The target is a protein-disulfide reductase from Rhabditina nematodes, possibly a single domain of it: MDLFVGKPLLGPDGTGCDAKSALEGKMIALYFSAMWCPSCRQFTPKLGRFYKELKESGKNFEIVLVSRDREDEDLKEYLTEHCGGWLAIPFGDGRIQEFLAKYEVPTIPALKVLKDDGSILVADARNQVQEKGRDDPVKLFEEWQALLSK

The starting design is a minibinder of 81 residues: QKYIDLPDSEEQAVLREAYTIVMRRRGFSEEFIQEVISSKNQDSERLAGLFARLGKSPEEMQELIDEAYNLAERIVEERNQ

The site combines loops of the target, around Trp36 and from Pro106 to Pro109, with a helical stretch from Pro38 to Lys46. The binder's fourth helix lies across it, from Pro58 to Asn70. The binder's N-terminal loop meets the same helical stretch, and its acidic residues form salt bridges with the target's Lys46, Arg49, Lys112, Arg126 and Arg134. Every complex described here is a computed model, and every binding outcome is a prediction drawn from such models, not a measurement. Each mutant is made from and compared with the parent, the best design up to that point.

The first mutant changes tyrosine 69 to isoleucine in the binder's fourth helix, where the ring rests against the target's Pro38, Ser39 and Gln42. It is predicted to bind far worse, and the model finds no reliable placement for it. A short, branched side chain probably cannot cover the surface that the broad ring spans.

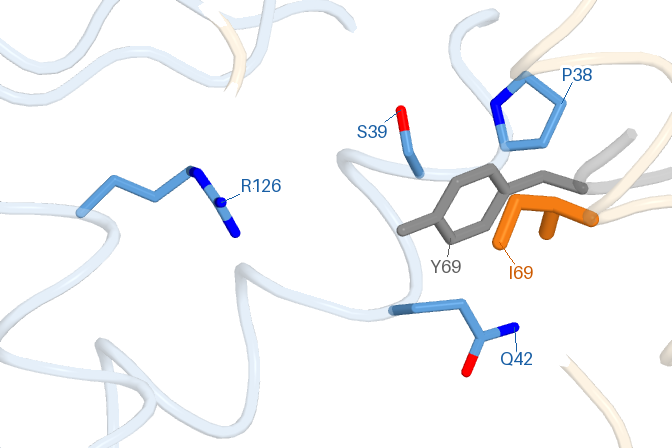
Tyrosine 69 to isoleucine, with the old side chain in gray, the new one in orange, and the target's Pro38, Ser39, Gln42 and Arg126 in blue. Dashes in these pictures mark polar contacts in a single prediction; some don't hold up in repeat predictions, and the text doesn't count them.

The next mutant combines tyrosine 19 to phenylalanine with glutamine 62 to arginine. Tyr19, in the first helix, has no stable target contact, whereas Gln62, in the fourth, lies against the target's Trp36 and Thr107 and hydrogen-bonds to the backbone of Ile108. The pair comes out far behind in the prediction, with no trustworthy bound arrangement. Arginine may be unable to reproduce glutamine's backbone bond, although the effects of the two replacements cannot be separated.

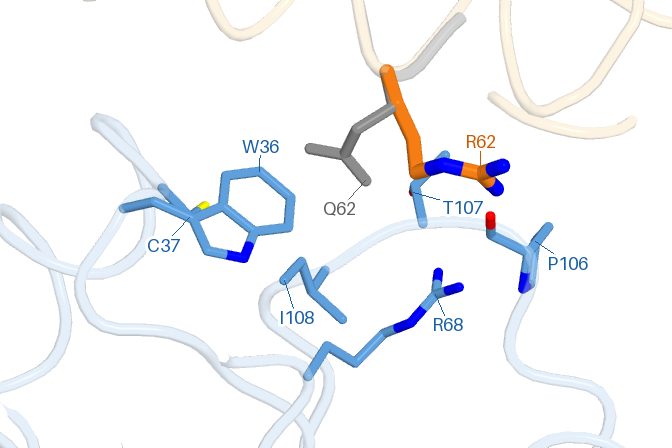
Glutamine 62 to arginine, overlaid on the parent's pose, near the target's Trp36, Thr107 and Ile108.

Another mutant takes tyrosine 69 to leucine, again replacing the ring over the target's Pro38, Ser39 and Gln42. It underperforms badly in silico, and its position on the target becomes uncertain. Leucine suits a helix better than isoleucine does, so the shared problem is more likely the loss of tyrosine's reach, flat face or hydroxyl.

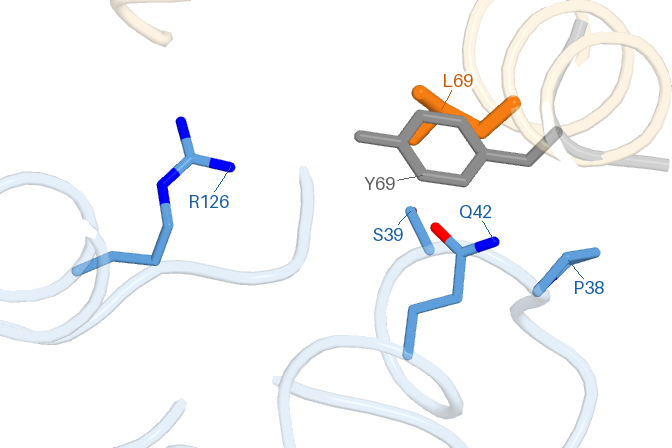
Tyrosine 69 to leucine beside the target's Pro38, Ser39 and Gln42.

Near the start of the same helix, proline 58 to tyrosine replaces a residue that sits against the target's Pro106. The modelled interface deteriorates sharply, leaving no dependable contacts to inspect. A large aromatic ring may be too bulky to fit beside this target loop.

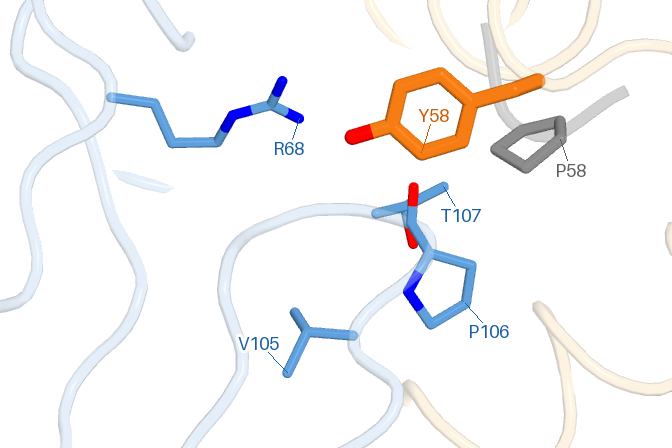
Proline 58 to tyrosine, overlaid on the parent's pose, near the target's Val105, Pro106 and Thr107.

One helical turn along, methionine 61 to glutamine alters a side chain that leans on the target's Thr107. This mutant is predicted to bind better and becomes the parent. Gln61 only grazes Thr107. Meanwhile the binder's N-terminal loop changes partners: Gln1 and Tyr3 leave the target's Arg41, and Tyr3 and Ile4 settle against Gln42. A polar amide is a reasonable neighbor for threonine, but the local contacts do not explain the gain.

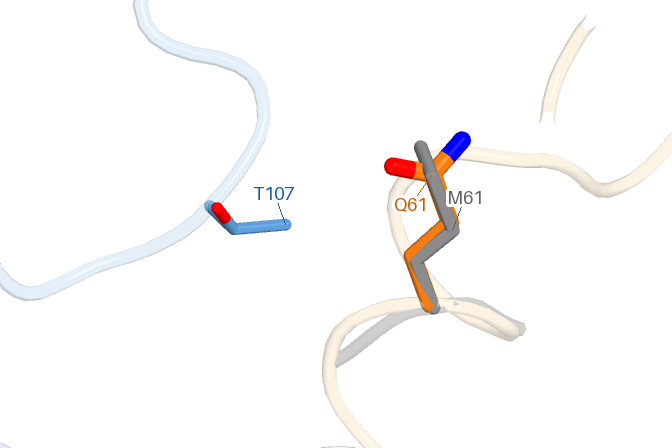
Methionine 61 to glutamine beside the target's Thr107.

On this parent, glutamate 11 to methionine is paired with tyrosine 69 to isoleucine. Glu11, in the first helix, hydrogen-bonds to the target's Gln42 and forms a salt bridge with Lys46, while Tyr69 still covers Pro38, Ser39 and Gln42. The combination is expected to reduce affinity greatly, and no convincing complex emerges. Ile69 is already very damaging in the starting design, so this says little about Met11.

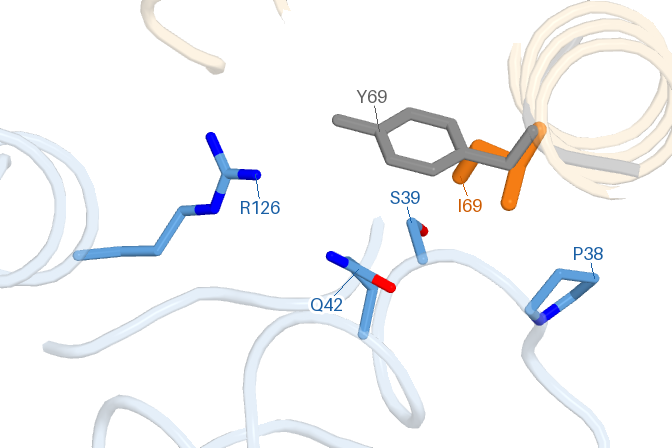
Tyrosine 69 to isoleucine, overlaid on the parent's pose, near the target's Pro38, Ser39 and Gln42.

Tyrosine 3 to phenylalanine removes the hydroxyl from a ring in the N-terminal loop that touches the target's Gln42. The mutant outperforms the parent in silico and is carried forward. Phe3 keeps that contact and adds a hydrogen bond from its own backbone to Gln42, and the binder's Asp8 gains one to the target's Gln130. Without the hydroxyl, the ring may sit in a way that brings the backbone within bonding distance.

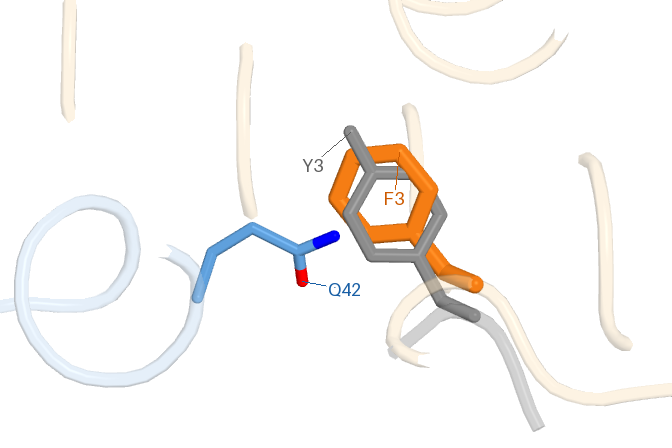
Tyrosine 3 to phenylalanine beside the target's Gln42.

In the second helix, glutamate 31 to alanine trims a residue with no lasting target contact. Predicted binding is essentially unchanged, and the parent stays. Alanine does not engage the target either, which probably explains why losing the charge matters so little.

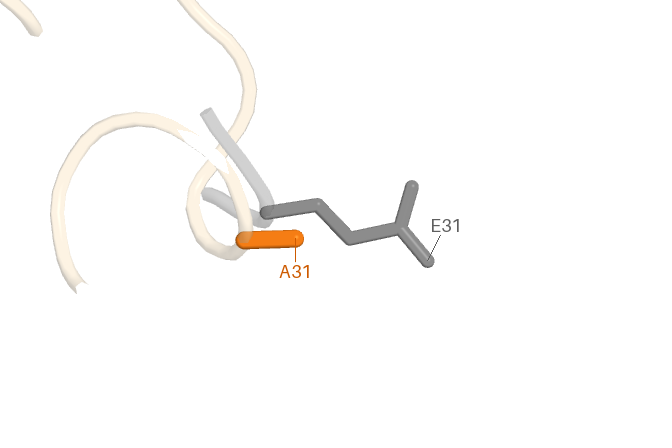
Glutamate 31 to alanine, with no target residue near enough to show.

Proline 58 to tryptophan comes together with aspartate 66 to glutamate, both in the fourth helix. The original residues touch the target's Pro106 and Pro38, respectively. This mutant is predicted to bind much worse and cannot be placed with any certainty. The earlier tyrosine makes bulk at position 58 the natural suspect, though the longer acid at 66 may contribute.

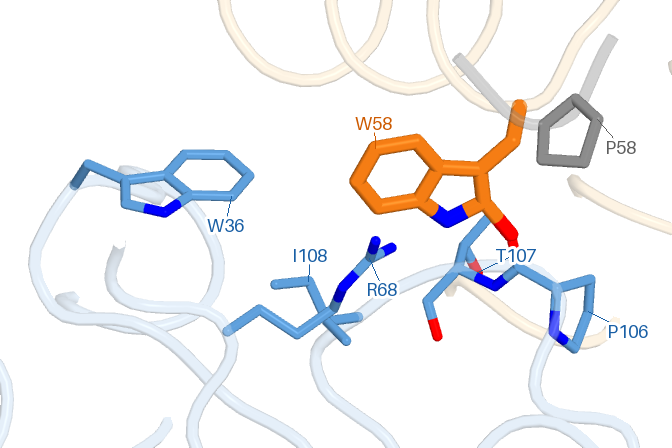
Proline 58 to tryptophan near the target's Trp36, Pro106 and Thr107.

Back in the N-terminal loop, isoleucine 4 to proline changes another residue resting on the target's Gln42. The mutant comes out behind in the prediction. Pro4 merely brushes Gln42 and Lys46, and the hydrogen bonds from Phe3 to Gln42 and from Asp8 to Gln130 disappear, although the binder's Gln61 gains contact with Thr107. Proline restricts the backbone and may keep neighboring Phe3 out of its bonding geometry.

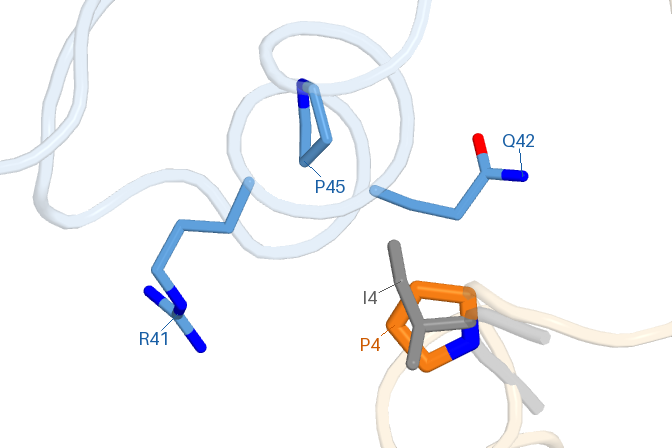
Isoleucine 4 to proline near the target's Arg41, Gln42 and Pro45.

Phenylalanine 3 to arginine puts a flexible, positive side chain where the parent both touches and hydrogen-bonds to the target's Gln42. The modelled interface deteriorates severely, with no well-defined binding position. Losing the ring is a plausible cause, and the charge may be unwelcome near the target's Arg41 and Lys46.

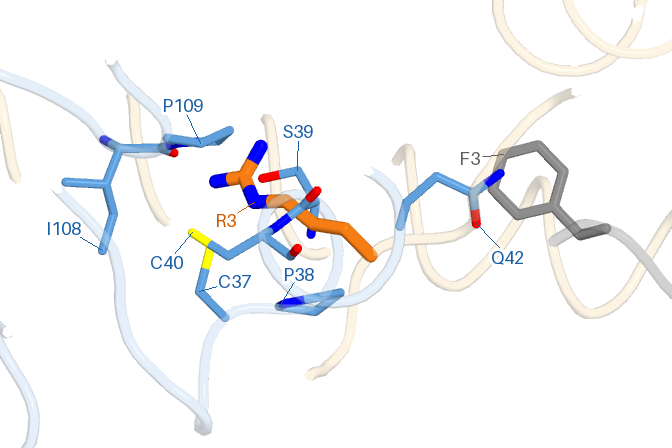
Phenylalanine 3 to arginine, overlaid on the parent's pose, near the target's Pro38, Ser39, Gln42 and Pro109.

Asparagine 70 to methionine changes a fourth-helix residue in contact with the target's Pro38. The prediction puts mutant and parent about level, so Asn70 stays. Methionine lies against the same proline, suggesting that this contact accepts either polar or hydrophobic chemistry.

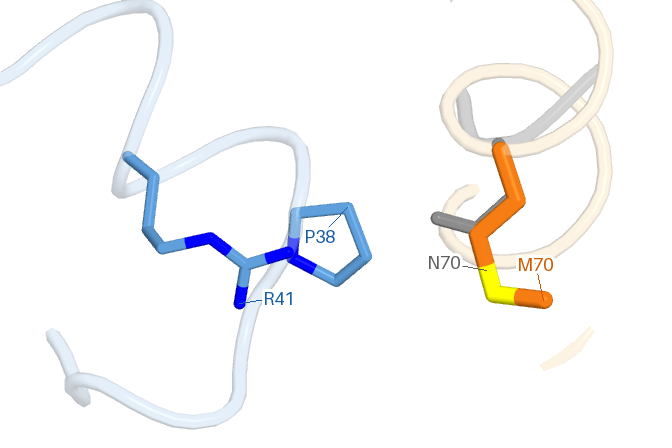
Asparagine 70 to methionine beside the target's Pro38 and Arg41.

The next mutant joins isoleucine 4 to glutamate with glutamine 61 to tyrosine. In the parent, Ile4 rests on the target's Gln42, and Gln61 skims Pro106 and Thr107. The pair performs about the same in silico and is not kept. Glu4 makes only glancing contact with the target's Arg41, Gln42, Pro45 and Lys46, while Tyr61 settles on Thr107 and the binder's Glu45 reaches Pro106. Both replacements may be neutral, or a loss at one may offset a gain at the other.

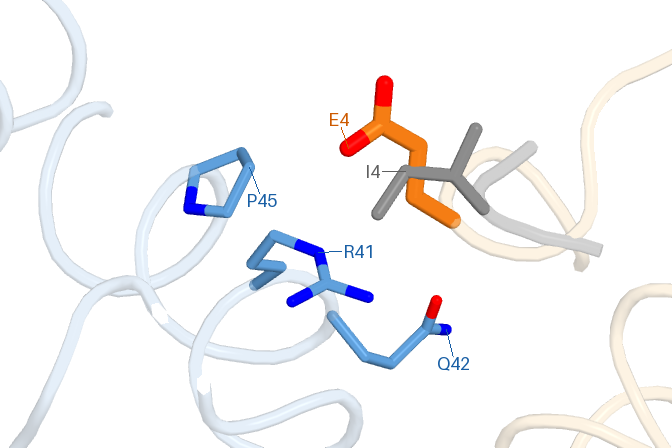
Isoleucine 4 to glutamate near the target's Arg41, Gln42 and Pro45.

Asparagine 41 to arginine is tried alongside glutamine 62 to leucine. The binder's Asn41, in a loop, touches and hydrogen-bonds to the target's Glu131, and Gln62 holds its place against Trp36, Thr107 and the Ile108 backbone. A large reduction in affinity is expected, and the model settles on no reliable complex. Leucine is close to glutamine in size, but its side chain cannot hydrogen-bond. That again points to the Ile108 bond, without clearing the new arginine.

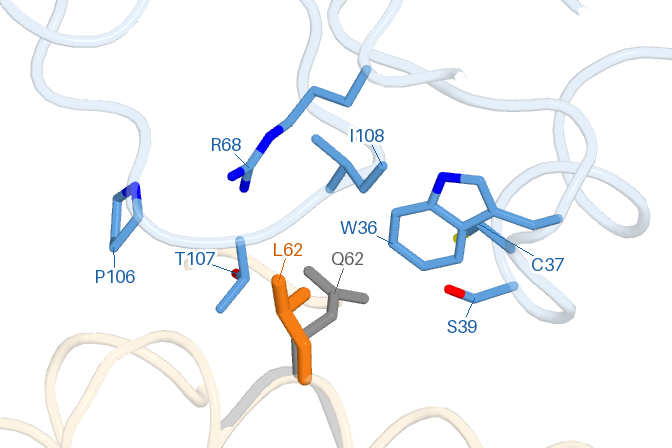
Glutamine 62 to leucine, overlaid on the parent's pose, near the target's Trp36, Thr107 and Ile108.

Proline 58 to glutamate revisits the contact with the target's Pro106. Predicted binding hardly moves, and the parent is retained. Glu58 maintains the contact, so proline itself is not required. A slim, flexible side chain can presumably fit where an aromatic ring cannot.

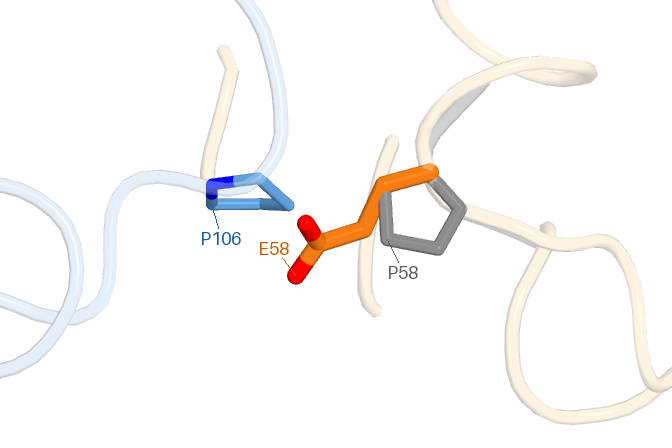
Proline 58 to glutamate beside the target's Pro106.

Phenylalanine 3 to tyrosine is combined with glutamate 45 to phenylalanine. Phe3 touches the target's Gln42 and bonds to it through the backbone, and Glu45, in the third helix, forms a salt bridge with Lys112. The mutant underperforms in silico. Tyr3 stays against Gln42 without the hydrogen bond, and Phe45 lies on the target's Asp124, with the salt bridge gone. The binder's Glu11 also loses its bond to Gln42, and Ala48 its contact with Pro106. Restoring tyrosine undoes an earlier gain, so the cost of Phe45 alone is unclear.

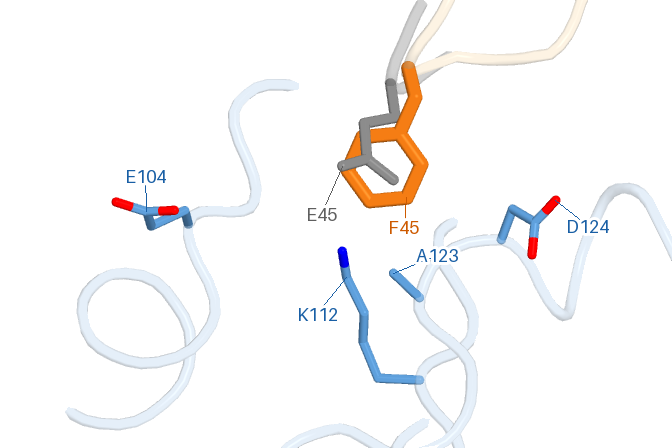
Glutamate 45 to phenylalanine near the target's Glu104, Lys112 and Asp124.

Phenylalanine 32 to glutamine and leucine 47 to methionine alter the second and third helices, at positions with no consistent target contact. The modelled interface improves, and this mutant becomes the parent. Neither new residue engages the target, but the binder's Asp43 regains its original salt bridge with Arg126, and Glu45 now lies against that arginine and pairs with its charge too. Contacts from Asp8 to the target's Gln130, Ala48 to Pro106 and Ile65 to Thr107 are lost. The replacements may adjust how the binder's helices sit together, though neither can be credited separately.

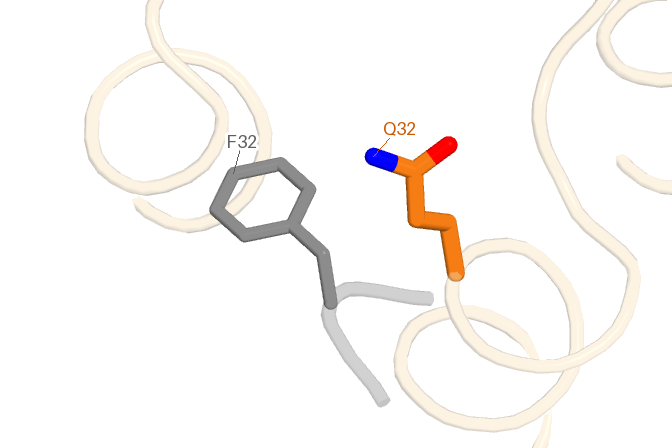
Phenylalanine 32 to glutamine, with no target residue near enough to show.

Phenylalanine 3 to asparagine is paired with aspartate 43 to glutamate. Both are loop residues, with Phe3 engaging the target's Gln42 and Asp43 pairing with Arg126. The mutant comes out far behind in the prediction. Glu43 preserves the salt bridge and adds contact with the target's Gln130, but Asn3 gives up Gln42 and only grazes Pro45, and the binder's Ile4 leaves Gln42 as well. Together with the earlier arginine at position 3, this makes the missing ring the likelier cause.

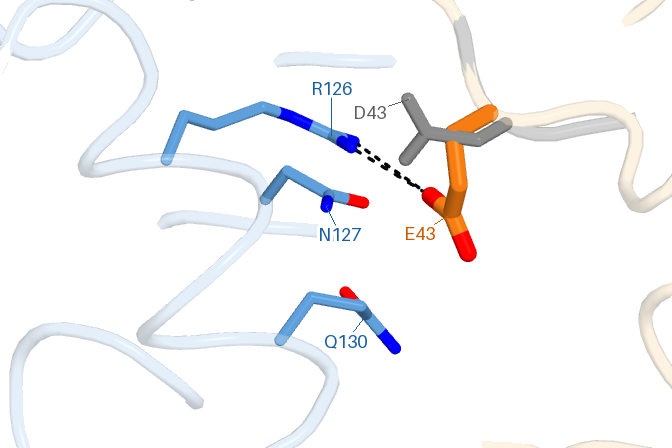
Aspartate 43 to glutamate near the target's Arg126, Asn127 and Gln130.

The best design overall carries methionine 61 to glutamine, tyrosine 3 to phenylalanine, phenylalanine 32 to glutamine and leucine 47 to methionine. It is predicted to bind far better than the starting design, and its interface is modelled with confidence.

Its sequence is: QKFIDLPDSEEQAVLREAYTIVMRRRGFSEEQIQEVISSKNQDSERMAGLFARLGKSPEEQQELIDEAYNLAERIVEERNQ

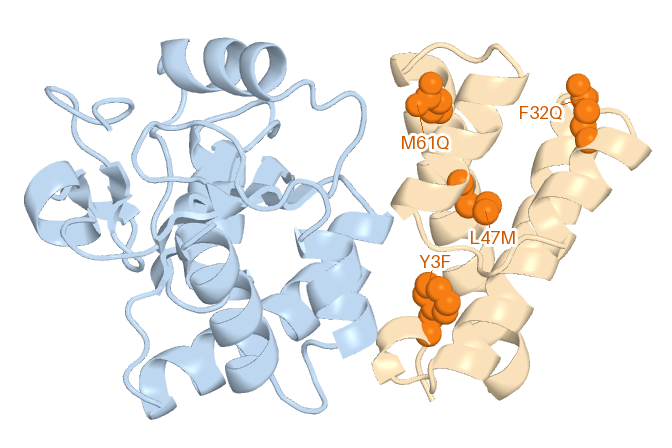
The whole final complex, with the target in pale blue, the binder in pale orange and the side chains that differ from the start as orange spheres.

Against this target, the predictions favor a helix that lays Tyr69 across the target's Pro38, Ser39 and Gln42, and sets Gln62 against Trp36 and Thr107, hydrogen-bonded to the Ile108 backbone. They disfavor branched aliphatic residues at 69. Arginine and leucine at 62 also look risky, although each appears only with a second replacement. Position 58 accepts proline or glutamate against the target's Pro106, but apparently not a large aromatic ring. Glutamine is preferred to methionine at 61, while position 70 takes asparagine or methionine about equally.

In the binder's N-terminal loop, the predictions favor phenylalanine at 3, with its backbone bonded to the target's Gln42, and argue against removing that ring or putting proline at 4. Around these contacts, the favored design places acids at 8, 11, 43 and 45 to meet the target's Arg134, Lys46 and Arg126, though none of those acids is tested alone. Gln32 and Met47 are favored as a pair, which suggests that residues outside the interface can shape how a binder presents its contacts.